The target is the phage protein GP46 from Methyloversatilis, possibly a single domain of it, and the binder is an antibody Fv, a heavy-chain variable domain paired with a light-chain one. Structures and outcomes alike are computed, not measured: the effect of each sequence change is inferred from how a structure prediction model rates the interface.

Target: MQPRIDPATGQYDGTRIGHLGNAVWLRIMTPLGSWWARPDVGSRLHELQRQKSLPRVASLAEQYARQALADLVSSGRAQSVAATATLNAGRLDLNVTVIDGTGRAWSYPFTQVLH

Starting design: VH: DVQLQESGPSLVKPSQTLSLTCSVTGDIDDRFLLSWIRKFPGNRLEYMGYVANEEILYYNPSLKSRISITRDTSKNQYYLDLNSVTTEDTATYYCANGAFNYWGQGTLVTVSA VL: DIVLTQSPATLSVTPGNSVSLSCRASQSVRKALHWYQQKSHESPRLLIKFANRLESGIPSRFSGSGSGTDFTLSINSVETEDFGMYFCQQSLQMPLTFGGGTKLEIK

In silico complex, binder last:
């Protein structure tokens, strides 16, 4: 029996086989290179922490998110992904949209990815 | 299975808004994603954007100031609005699902004075 | 935007012969490259996903290869129903982009 975990809440979801939220969460929230067993997993988002005032910080966050998620698309686990970043009063929010292999859309919000 | 069909005017004058409807039939759910794609004379294809719900929406930056993609929340109908058209917007317009394995038949829209 | 360049623009072939169609990306798309066929007055038809995965219902004479920036669609022993346009498309990043197409025509 393979339990399925809701990646947004971390709880079992017996009806959500193939849900990519755990994989998305892991890639976005893990600093790239910080996991010794898998140094290829993670994002460069933490590098923007000291650069929140840059005019292009939102576009850089979107780029770094796309890079962190690229293997999900290239391996065929996702059809495509999109990342949208918004800067609100010095806080950066990120939304990841995944189009899965059946063409269905999933949204994963990440609030305050840079604090 | 899913079937898609585009509908709307075949002729639009420059500076007007091009408005198309994609009608979807079949068994779909609230995660169904609808894309708009157009094919210009000369066989160039351009991805225009997608909608699934109010939070899952994308517009190609090349069109962002002119395009609106919406859906009827009570129906399986999806809408494309492209404002301020020019003759360069003459194309065959398609709707397709998120996996691109279901396409409408396409509708030719000519922009001409 | 990632630009996909297809070559040749037109390819003439006698039925029974084999052909290869090229797609080159302006930057790596890894394996997120897909192939479509479009015949006159029809909608695009998905043939190959992720460089080399044959879509269900597509004849096995179609195959794909490549990764990174260089991709090939191969048709072994072309049949008369294969004539038409062929497009590559990348899904690694938004906006999704298509190649300019290769027209496959009877020699």
């Amino acid at each position: 029996m393979q339990p399925r975990i809701d990646p947004a809440t971390g709880q079992y979801d017996g009806t959500r086989i193939g849900h990519l939220g755990n994989a998305v969460w892991l890639r976005i929230m893990t600093p790239l290179g910080s996991w010794w067993a898998r140094p290829d997993v993670g994002s460069r988002l933490h590098e923007l922490q000291r650069q929140k005032s840059l005019p292009r910080v939102a576009s850089l966050a979107e780029q770094y998110a796309r890079q962190a998620l690229a293997d999900l698309v290239s391996s065929g686990r996702a059809q495509s992904v999109a990342a949208t970043a918004t800067l609100n009063a010095g806080r950066l929010d990120l939304n990841v949209t995944v189009i899965d292999g059946t063409g269905r859309a999933w949204s994963y919000p990440f609030t305050q990815v840079l604090h | 299975d899913v079937q898609l069909q585009e509908s709307g005017p075949s002729l639009v004058k420059p500076s007007q808004t091009l408005s198309l409807t994609c009608s979807v039939t079949g068994d779909i759910d609230d995660r169904f994603l609808l894309s708009w794609i157009r094919k210009f004379p000369g066989n160039r294809l351009e991805y225009m954007g997608y909608v699934a719900n109010e939070e899952i929406l994308y517009y190609n930056p090349s069109l962002k100031s002119r395009i609106s993609i919406t859906r009827d929340t009570s129906k399986n109908q999806y809408y494309l609005d492209l404002n301020s058209v020019t003759t360069e917007d003459t194309a065959t317009y398609y709707c397709a699902n998120g996996a691109f394995n279901y396409w409408g038949q396409g509708t030719l829209v000519t922009v001409s004075a | 935007d990632i630009v996909l360049t297809q070559s040749p623009a037109t390819l003439s072939v006698t039925p029974g012969n084999s052909v290869s169609l090229s797609c080159r990306a302006s930057q790596s798309v890894r394996k997120a490259l897909h192939w479509y066929q479009q015949k006159s007055h029809e909608s695009p038809r998905l043939l190959i996903k992720f460089a080399n995965r044959l879509e269900s219902g597509i004849p096995s004479r179609f195959s794909g290869s490549g990764s990174g920036t260089d991709f090939t669609l191969s048709i072994n022993s072309v049949e008369t129903e294969d004539f038409g346009m062929y497009f590559c498309q990348q899904s690694l990043q938004m906006p999704l982009t298509f190649g300019g197409g290769t027209k496959l025509e009877i020699k």

Residues are numbered sequentially along each chain shown. The prefixes H: and L: mark the binder's heavy and light chains, and residues without a prefix belong to the target.

In the starting design, the heavy chain covers a strand surface of the target. In CDR-H1, H:Asp29 forms a salt bridge with Arg104. H:Arg31 packs against Arg104 and Trp106 and hydrogen-bonds to the backbone of Ala105 through both its own backbone and its side chain, although its positive charge lies close to that of Arg104. H:Leu33 packs on Ile99 and Ala105. From CDR-H2, H:Tyr50 packs on Ile99, and H:Ile56 on Ala105, Trp106 and Ser107. The light chain covers a helix and the loop after it. L:Arg30 (CDR-L1) packs on Ala70 and Ser74, L:Phe50 (CDR-L2) on Gly76, and L:Leu92 (CDR-L3) on Ala70 and Val73. The side chains of L:Arg53 and L:Ser91 hydrogen-bond to the backbone of Ser75 and Gln79, respectively.

The first design changes the starting antibody at two positions, H:E55Y in CDR-H2 and L:L92Q in CDR-L3. The predicted outcome of this pair is a loss of binding to the target. H:Glu55 only grazes Asn95, and the tyrosine does the same. The clearer change is at position 92, where leucine's packing on Ala70 and Val73 gives way to a hydrogen bond from the glutamine side chain to the backbone of Ala70. A polar side chain probably suits this nonpolar patch less well, though the pair does not isolate either mutation. The starting design remains the current lead.

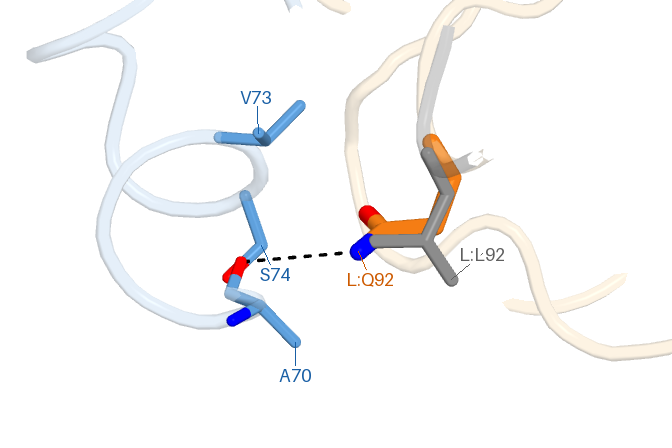
L:L92Q, with the old side chain in gray, the new one in orange and the target's Ala70, Val73 and Ser74 in blue. In every panel, a dashed line is a polar contact in that particular model; only those that persist from model to model count as bonds in the text.

The next design makes a single mutation, H:G98A, in CDR-H3. In the H:G98A variant, the bond with the target is predicted to be much weaker than in the current lead. H:Gly98 lies lightly against Gln79, Ile99 and Gly103. With alanine there, the model finds no placement it trusts, so the new contacts cannot be read. The likely reason is size: even one added methyl group may be too much where the loop runs so near the target. The lead is unchanged.

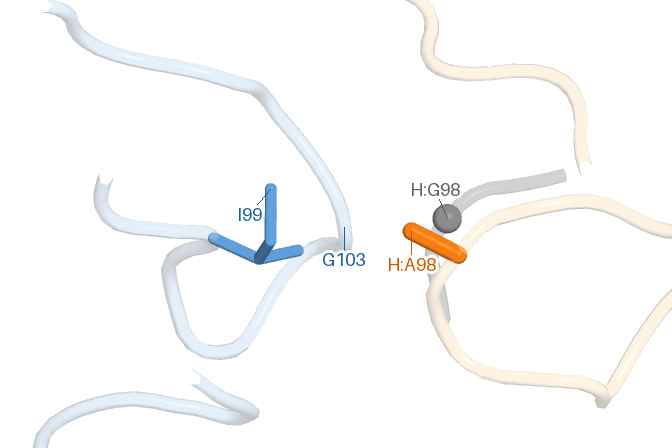
H:G98A, shown with the target's Ile99 and Gly103.

Another design combines H:A99G in CDR-H3 with L:S91P in CDR-L3. Together the substitutions sharply reduce predicted affinity for the target. H:Ala99 makes only light contact with Gly101, Thr102 and Gly103, and the glycine touches Gln79 and Gly103 just as lightly. On the light chain, L:Ser91 loses its side-chain hydrogen bond to the backbone of Gln79, and the proline packs on Val73 instead. Proline's side chain cannot form such a bond, which may account for part of the drop, but the two mutations are not separated. The starting design is still the lead.

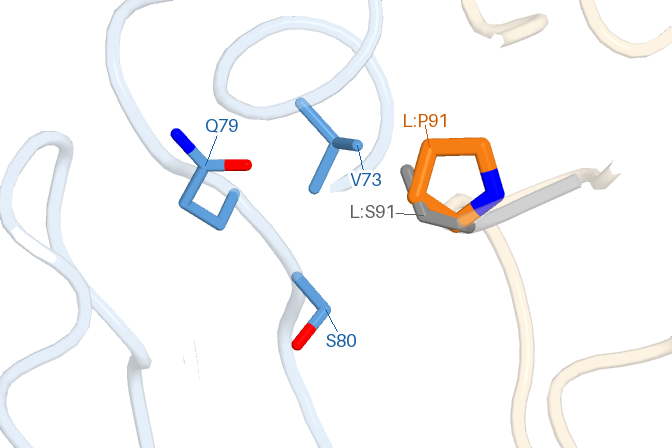
L:S91P, shown with the target's Val73, Gln79 and Ser80.

Two light-chain mutations come next, L:F50N in CDR-L2 and L:M94K in CDR-L3. The predicted outcome of the pair is a loss of binding to the target. This happens even though both new side chains find hydrogen bonds: L:Asn50 to the backbone of Val73 and Ser74, and L:Lys94 to the backbone of Val81. What disappears is the packing of L:Phe50 on Gly76 and the light contact of L:Met94 with Ser80, Val81, Ala82 and Ile99. One reading is that the new polar bonds do not repay the lost nonpolar contact, but the blame cannot be divided between the two positions. The lead stays as it was.

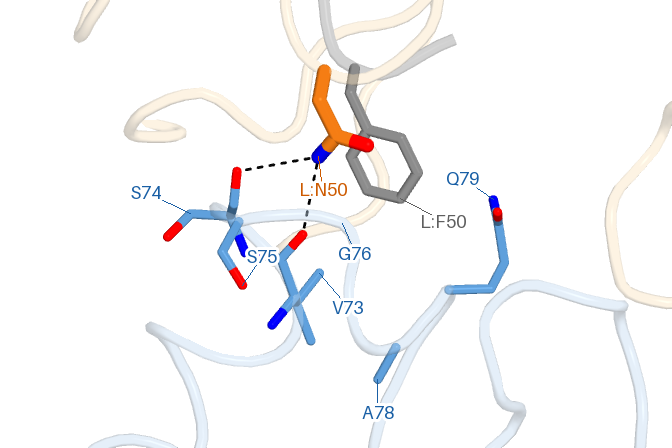
L:F50N, shown with the target's Val73, Ser74, Ser75, Gly76, Ala78 and Gln79.

The following design returns to CDR-H3 with H:G98Q alone. In the H:G98Q variant, the bond with the target is predicted to be far weaker than in the current lead. Glutamine is much larger than glycine and also polar, and once more the model gives no dependable position for the new residue. Since alanine, small and nonpolar, also fares badly here, lack of room is a more economical explanation than polarity. The lead does not change.

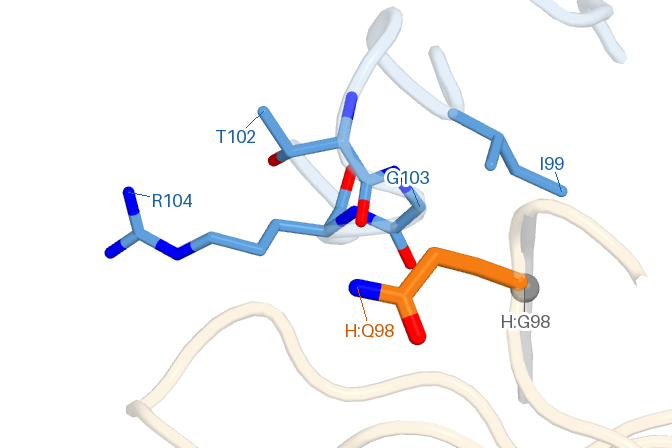
H:G98Q, with the variant laid onto the earlier design's pose, beside the target's Ile99, Thr102, Gly103 and Arg104.

Now both CDR1 loops change, with H:L33D on the heavy chain and L:R30S on the light. The two substitutions are predicted to reduce affinity for the target by a large margin. H:Leu33 packs on Ile99 and Ala105, while L:Arg30 packs on Ala70 and Ser74. The predicted pose of the variant is too uncertain to show what replaces these contacts. An acidic side chain facing Ile99 and Ala105 is a plausible source of trouble, but the loss of the long arginine side chain may matter too. The starting design is kept.

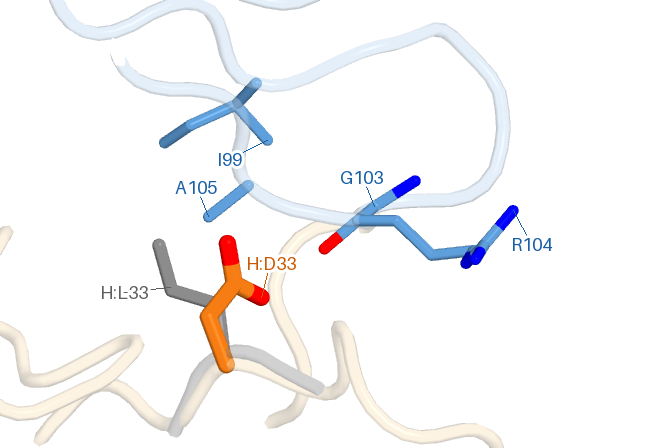
H:L33D, with the variant laid onto the earlier design's pose, beside the target's Ile99, Gly103, Arg104 and Ala105.

The next design pairs L:K31G in CDR-L1 with L:L92M in CDR-L3. The predicted outcome of this pair is a gain in binding to the target. L:Met92 packs on Ala70 and Val73, exactly as the leucine did, and position 31 only skims Ser74 both before and after. The listed contacts therefore do not explain the gain, nor do they show which mutation brings it. They do fit the idea that position 92 accepts another flexible nonpolar side chain. Both mutations are carried forward, and this design becomes the current lead.

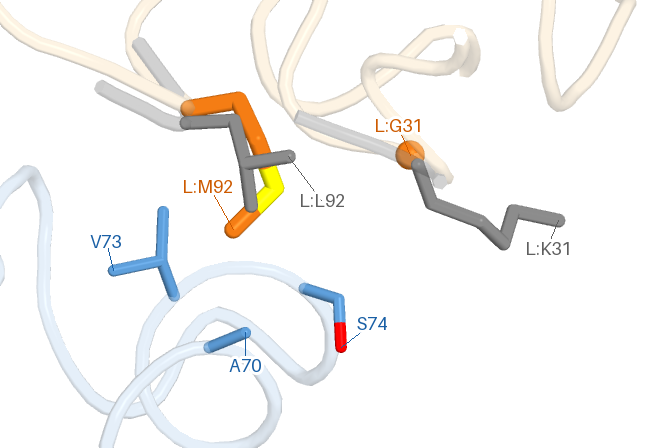
L:L92M and L:K31G, shown with the target's Ala70, Val73 and Ser74.

Built on that lead, the next design carries L:H34N in CDR-L1 and L:M92F in CDR-L3. In this double variant, the bond with the target is predicted to be much weaker than in the current lead. L:His34 sits lightly against Gln79, and the shorter asparagine has no lasting contact. L:Phe92 still packs on Ala70 but no longer on Val73. L:Phe50 gains packing on Gln79, which evidently does not compensate. A bulky, rigid ring may fit this patch less well than methionine, though the loss at position 34 could contribute. The lead holds.

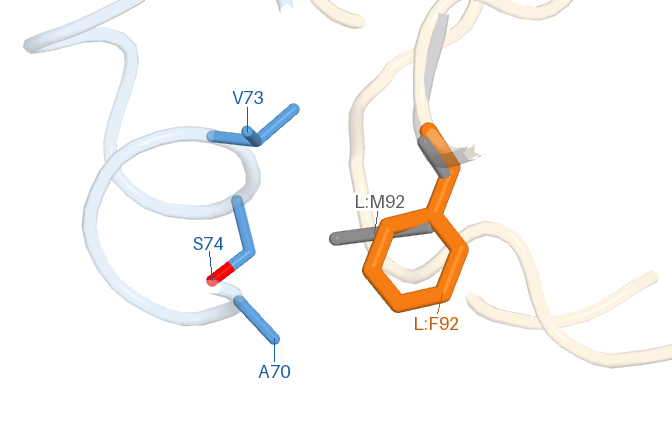
L:M92F, shown with the target's Ala70, Val73 and Ser74.

A single mutation in CDR-H3 follows, H:N101K. The substitution is predicted to enhance affinity for the target. Neither the asparagine nor the lysine has a steady contact with the target, so any benefit must be indirect. Elsewhere, L:His34 now hydrogen-bonds to Gln79, L:Phe50 packs on Gln79 as well as Gly76, and L:Met94 packs on Ala82, while H:Ile56 gives up its packing on Trp106. How a lysine at 101 would bring this about is not clear from the contacts. H:N101K joins L:K31G and L:L92M in the new current lead.

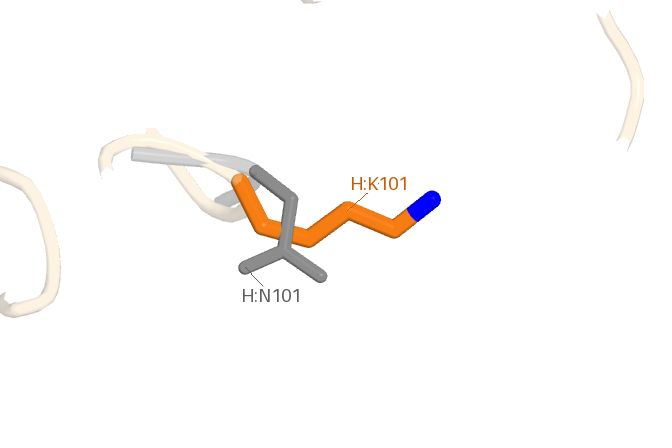
H:N101K, where no target residue is close enough to be drawn.

In this new background, H:G98A is tried again on its own. The predicted outcome of H:G98A is a large loss of binding to the target. This time the alanine can be placed, and it packs on Ile99 and Gly103, but L:Met94 loses its packing on Ala82. Added contact at position 98 is thus no help in itself. The extra bulk may push the loop and its surroundings out of their best fit. The lead keeps its glycine.

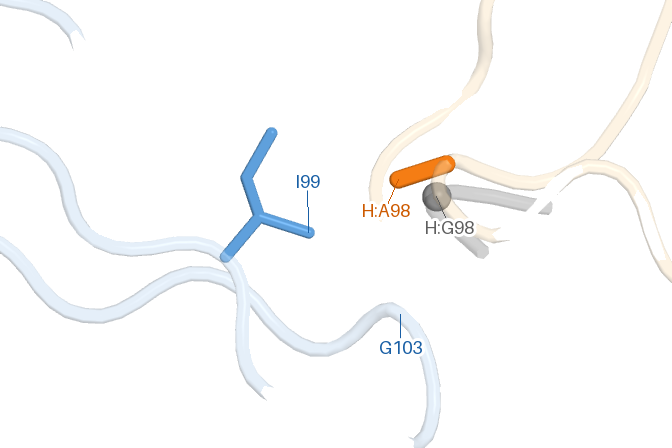
H:G98A in the newer background, shown with the target's Ile99 and Gly103.

The next design mutates two heavy-chain contact residues, H:R31L in CDR-H1 and H:I56T in CDR-H2. In this variant, the bond with the target is predicted to be far weaker than in the current lead. H:Arg31 packs on Arg104 and Trp106 and hydrogen-bonds to the backbone of Ala105, while H:Ile56 packs on Ala105 and Ser107. The variant's interface is not predicted with confidence, so no replacement contacts can be named. Leucine removes the like charge near Arg104, but its side chain cannot hydrogen-bond, and that may be the greater cost. Threonine's smaller nonpolar surface could also contribute. The lead is unchanged.

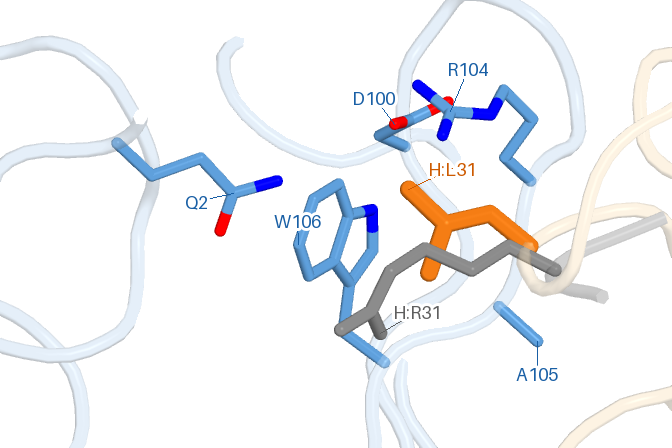
H:R31L, with the variant laid onto the earlier design's pose, beside the target's Gln2, Asp100, Arg104, Ala105 and Trp106.

Position 56 changes again in the next design, which joins H:I56M to L:F50L in CDR-L2. The two substitutions are predicted to reduce affinity for the target severely. In the lead, H:Ile56 packs on Ala105 and Ser107, and L:Phe50 on Gly76 and Gln79. Neither replacement can be placed reliably. Both are nonpolar, so hydrophobic character alone seems not to be enough; the shape of isoleucine, the aromatic ring of phenylalanine, or both may matter. The lead stands.

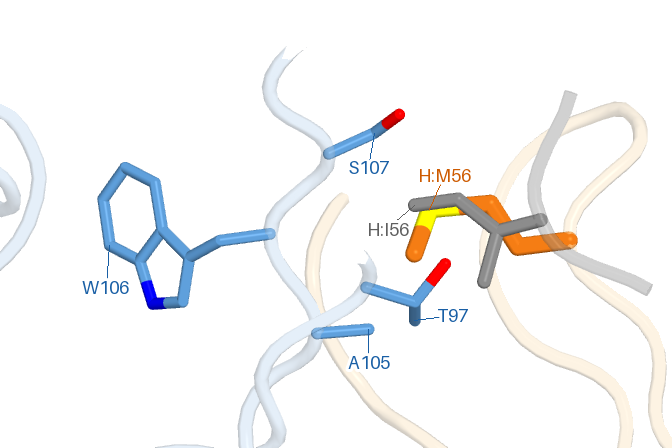
H:I56M, shown with the target's Thr97, Ala105, Trp106 and Ser107.

Two conservative mutations follow, H:D30E in CDR-H1 and H:L57I in CDR-H2. The predicted outcome of the pair is no real change in binding to the target. None of the four side chains, old or new, keeps a steady contact with the target, and each swap preserves charge or nonpolar character, which fits the result. L:Phe50 loses its packing on Gln79, with no visible penalty. The lead is retained.

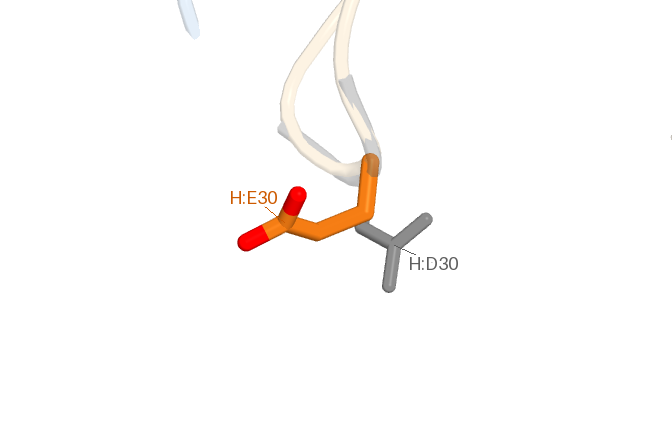
H:D30E, where no target residue is close enough to be drawn.

The next design places two aromatic residues in CDR-H1, H:D29Y and H:R31F. In this variant, the bond with the target is predicted to be much weaker than in the current lead. The antibody settles in a different pose, where H:Tyr29 packs on Trp25 and H:Phe31 has no steady contact with the target. The salt bridge to Arg104 and the hydrogen bonds to Ala105 are gone. Neither aromatic side chain can supply the negative charge that pairs with Arg104, a likely part of the cost, though the separate effects are unknown. The lead remains in place.

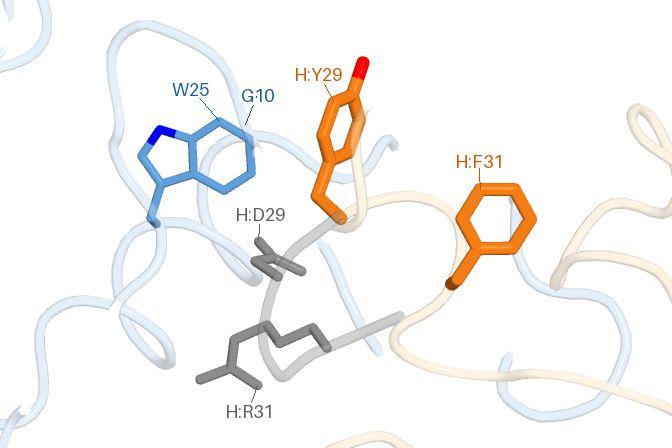
H:R31F and H:D29Y, with the old binder laid onto the new pose, beside the target's Gly10 and Trp25.

The next design carries H:D30E by itself. The substitution is predicted to be neutral with respect to affinity for the target. Neither acid has a steady contact with the target, and L:Phe50 again loses its packing on Gln79. Keeping the negative charge at a position off the interface probably explains why so little changes. The lead is not replaced.

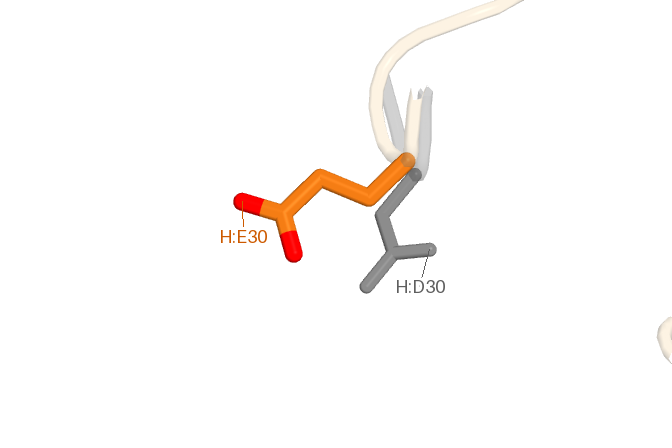
H:D30E on its own, where no target residue is close enough to be drawn.

The best design overall is therefore the lead carrying L:K31G, L:L92M and H:N101K, predicted to bind better than the starting antibody.

Final design: VH: DVQLQESGPSLVKPSQTLSLTCSVTGDIDDRFLLSWIRKFPGNRLEYMGYVANEEILYYNPSLKSRISITRDTSKNQYYLDLNSVTTEDTATYYCANGAFKYWGQGTLVTVSA VL: DIVLTQSPATLSVTPGNSVSLSCRASQSVRGALHWYQQKSHESPRLLIKFANRLESGIPSRFSGSGSGTDFTLSINSVETEDFGMYFCQQSMQMPLTFGGGTKLEIK

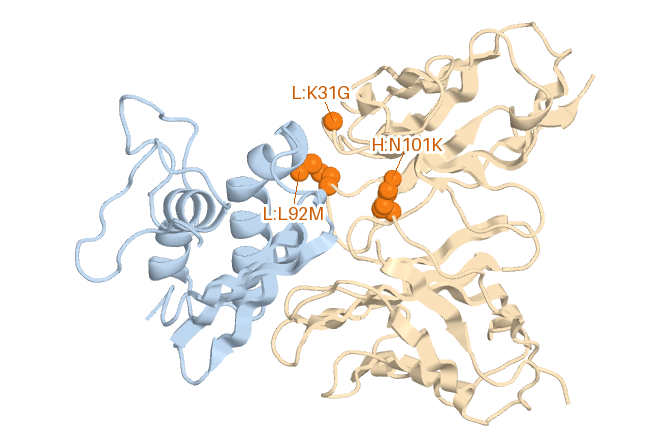
The whole final complex, with the target in pale blue, the binder in pale orange and the side chains that differ from the start as orange spheres.

What the predictions favor for this target is a binder that reads its strand surface with the heavy chain and its helix and adjoining loop with the light chain. Arg104 calls for an acidic partner, supplied by H:Asp29, and the neighboring backbone at Ala105 for a hydrogen-bonding side chain, supplied by H:Arg31. Replacements at these two positions fare badly, though always alongside another mutation. Ile99 and Ala105 suit a nonpolar residue at H:33, and aspartate there looks risky. Isoleucine is the safest choice at H:56, since threonine and methionine both appear in much weaker designs, again in pairs.

The clearest lesson is at H:98, where glycine should stay: alanine fails in two backgrounds and glutamine in one, each time as the only change. On the light chain, position 92 favors leucine or methionine against Ala70 and Val73, with glutamine and phenylalanine both doubtful. Phenylalanine at L:50 and serine at L:91 are also best kept, on evidence from paired mutations only. Lysine at H:101 helps by itself for reasons the contacts do not reveal, while H:30 tolerates either acid. Above all, a new contact or hydrogen bond is not a gain in itself if it costs the fit around it.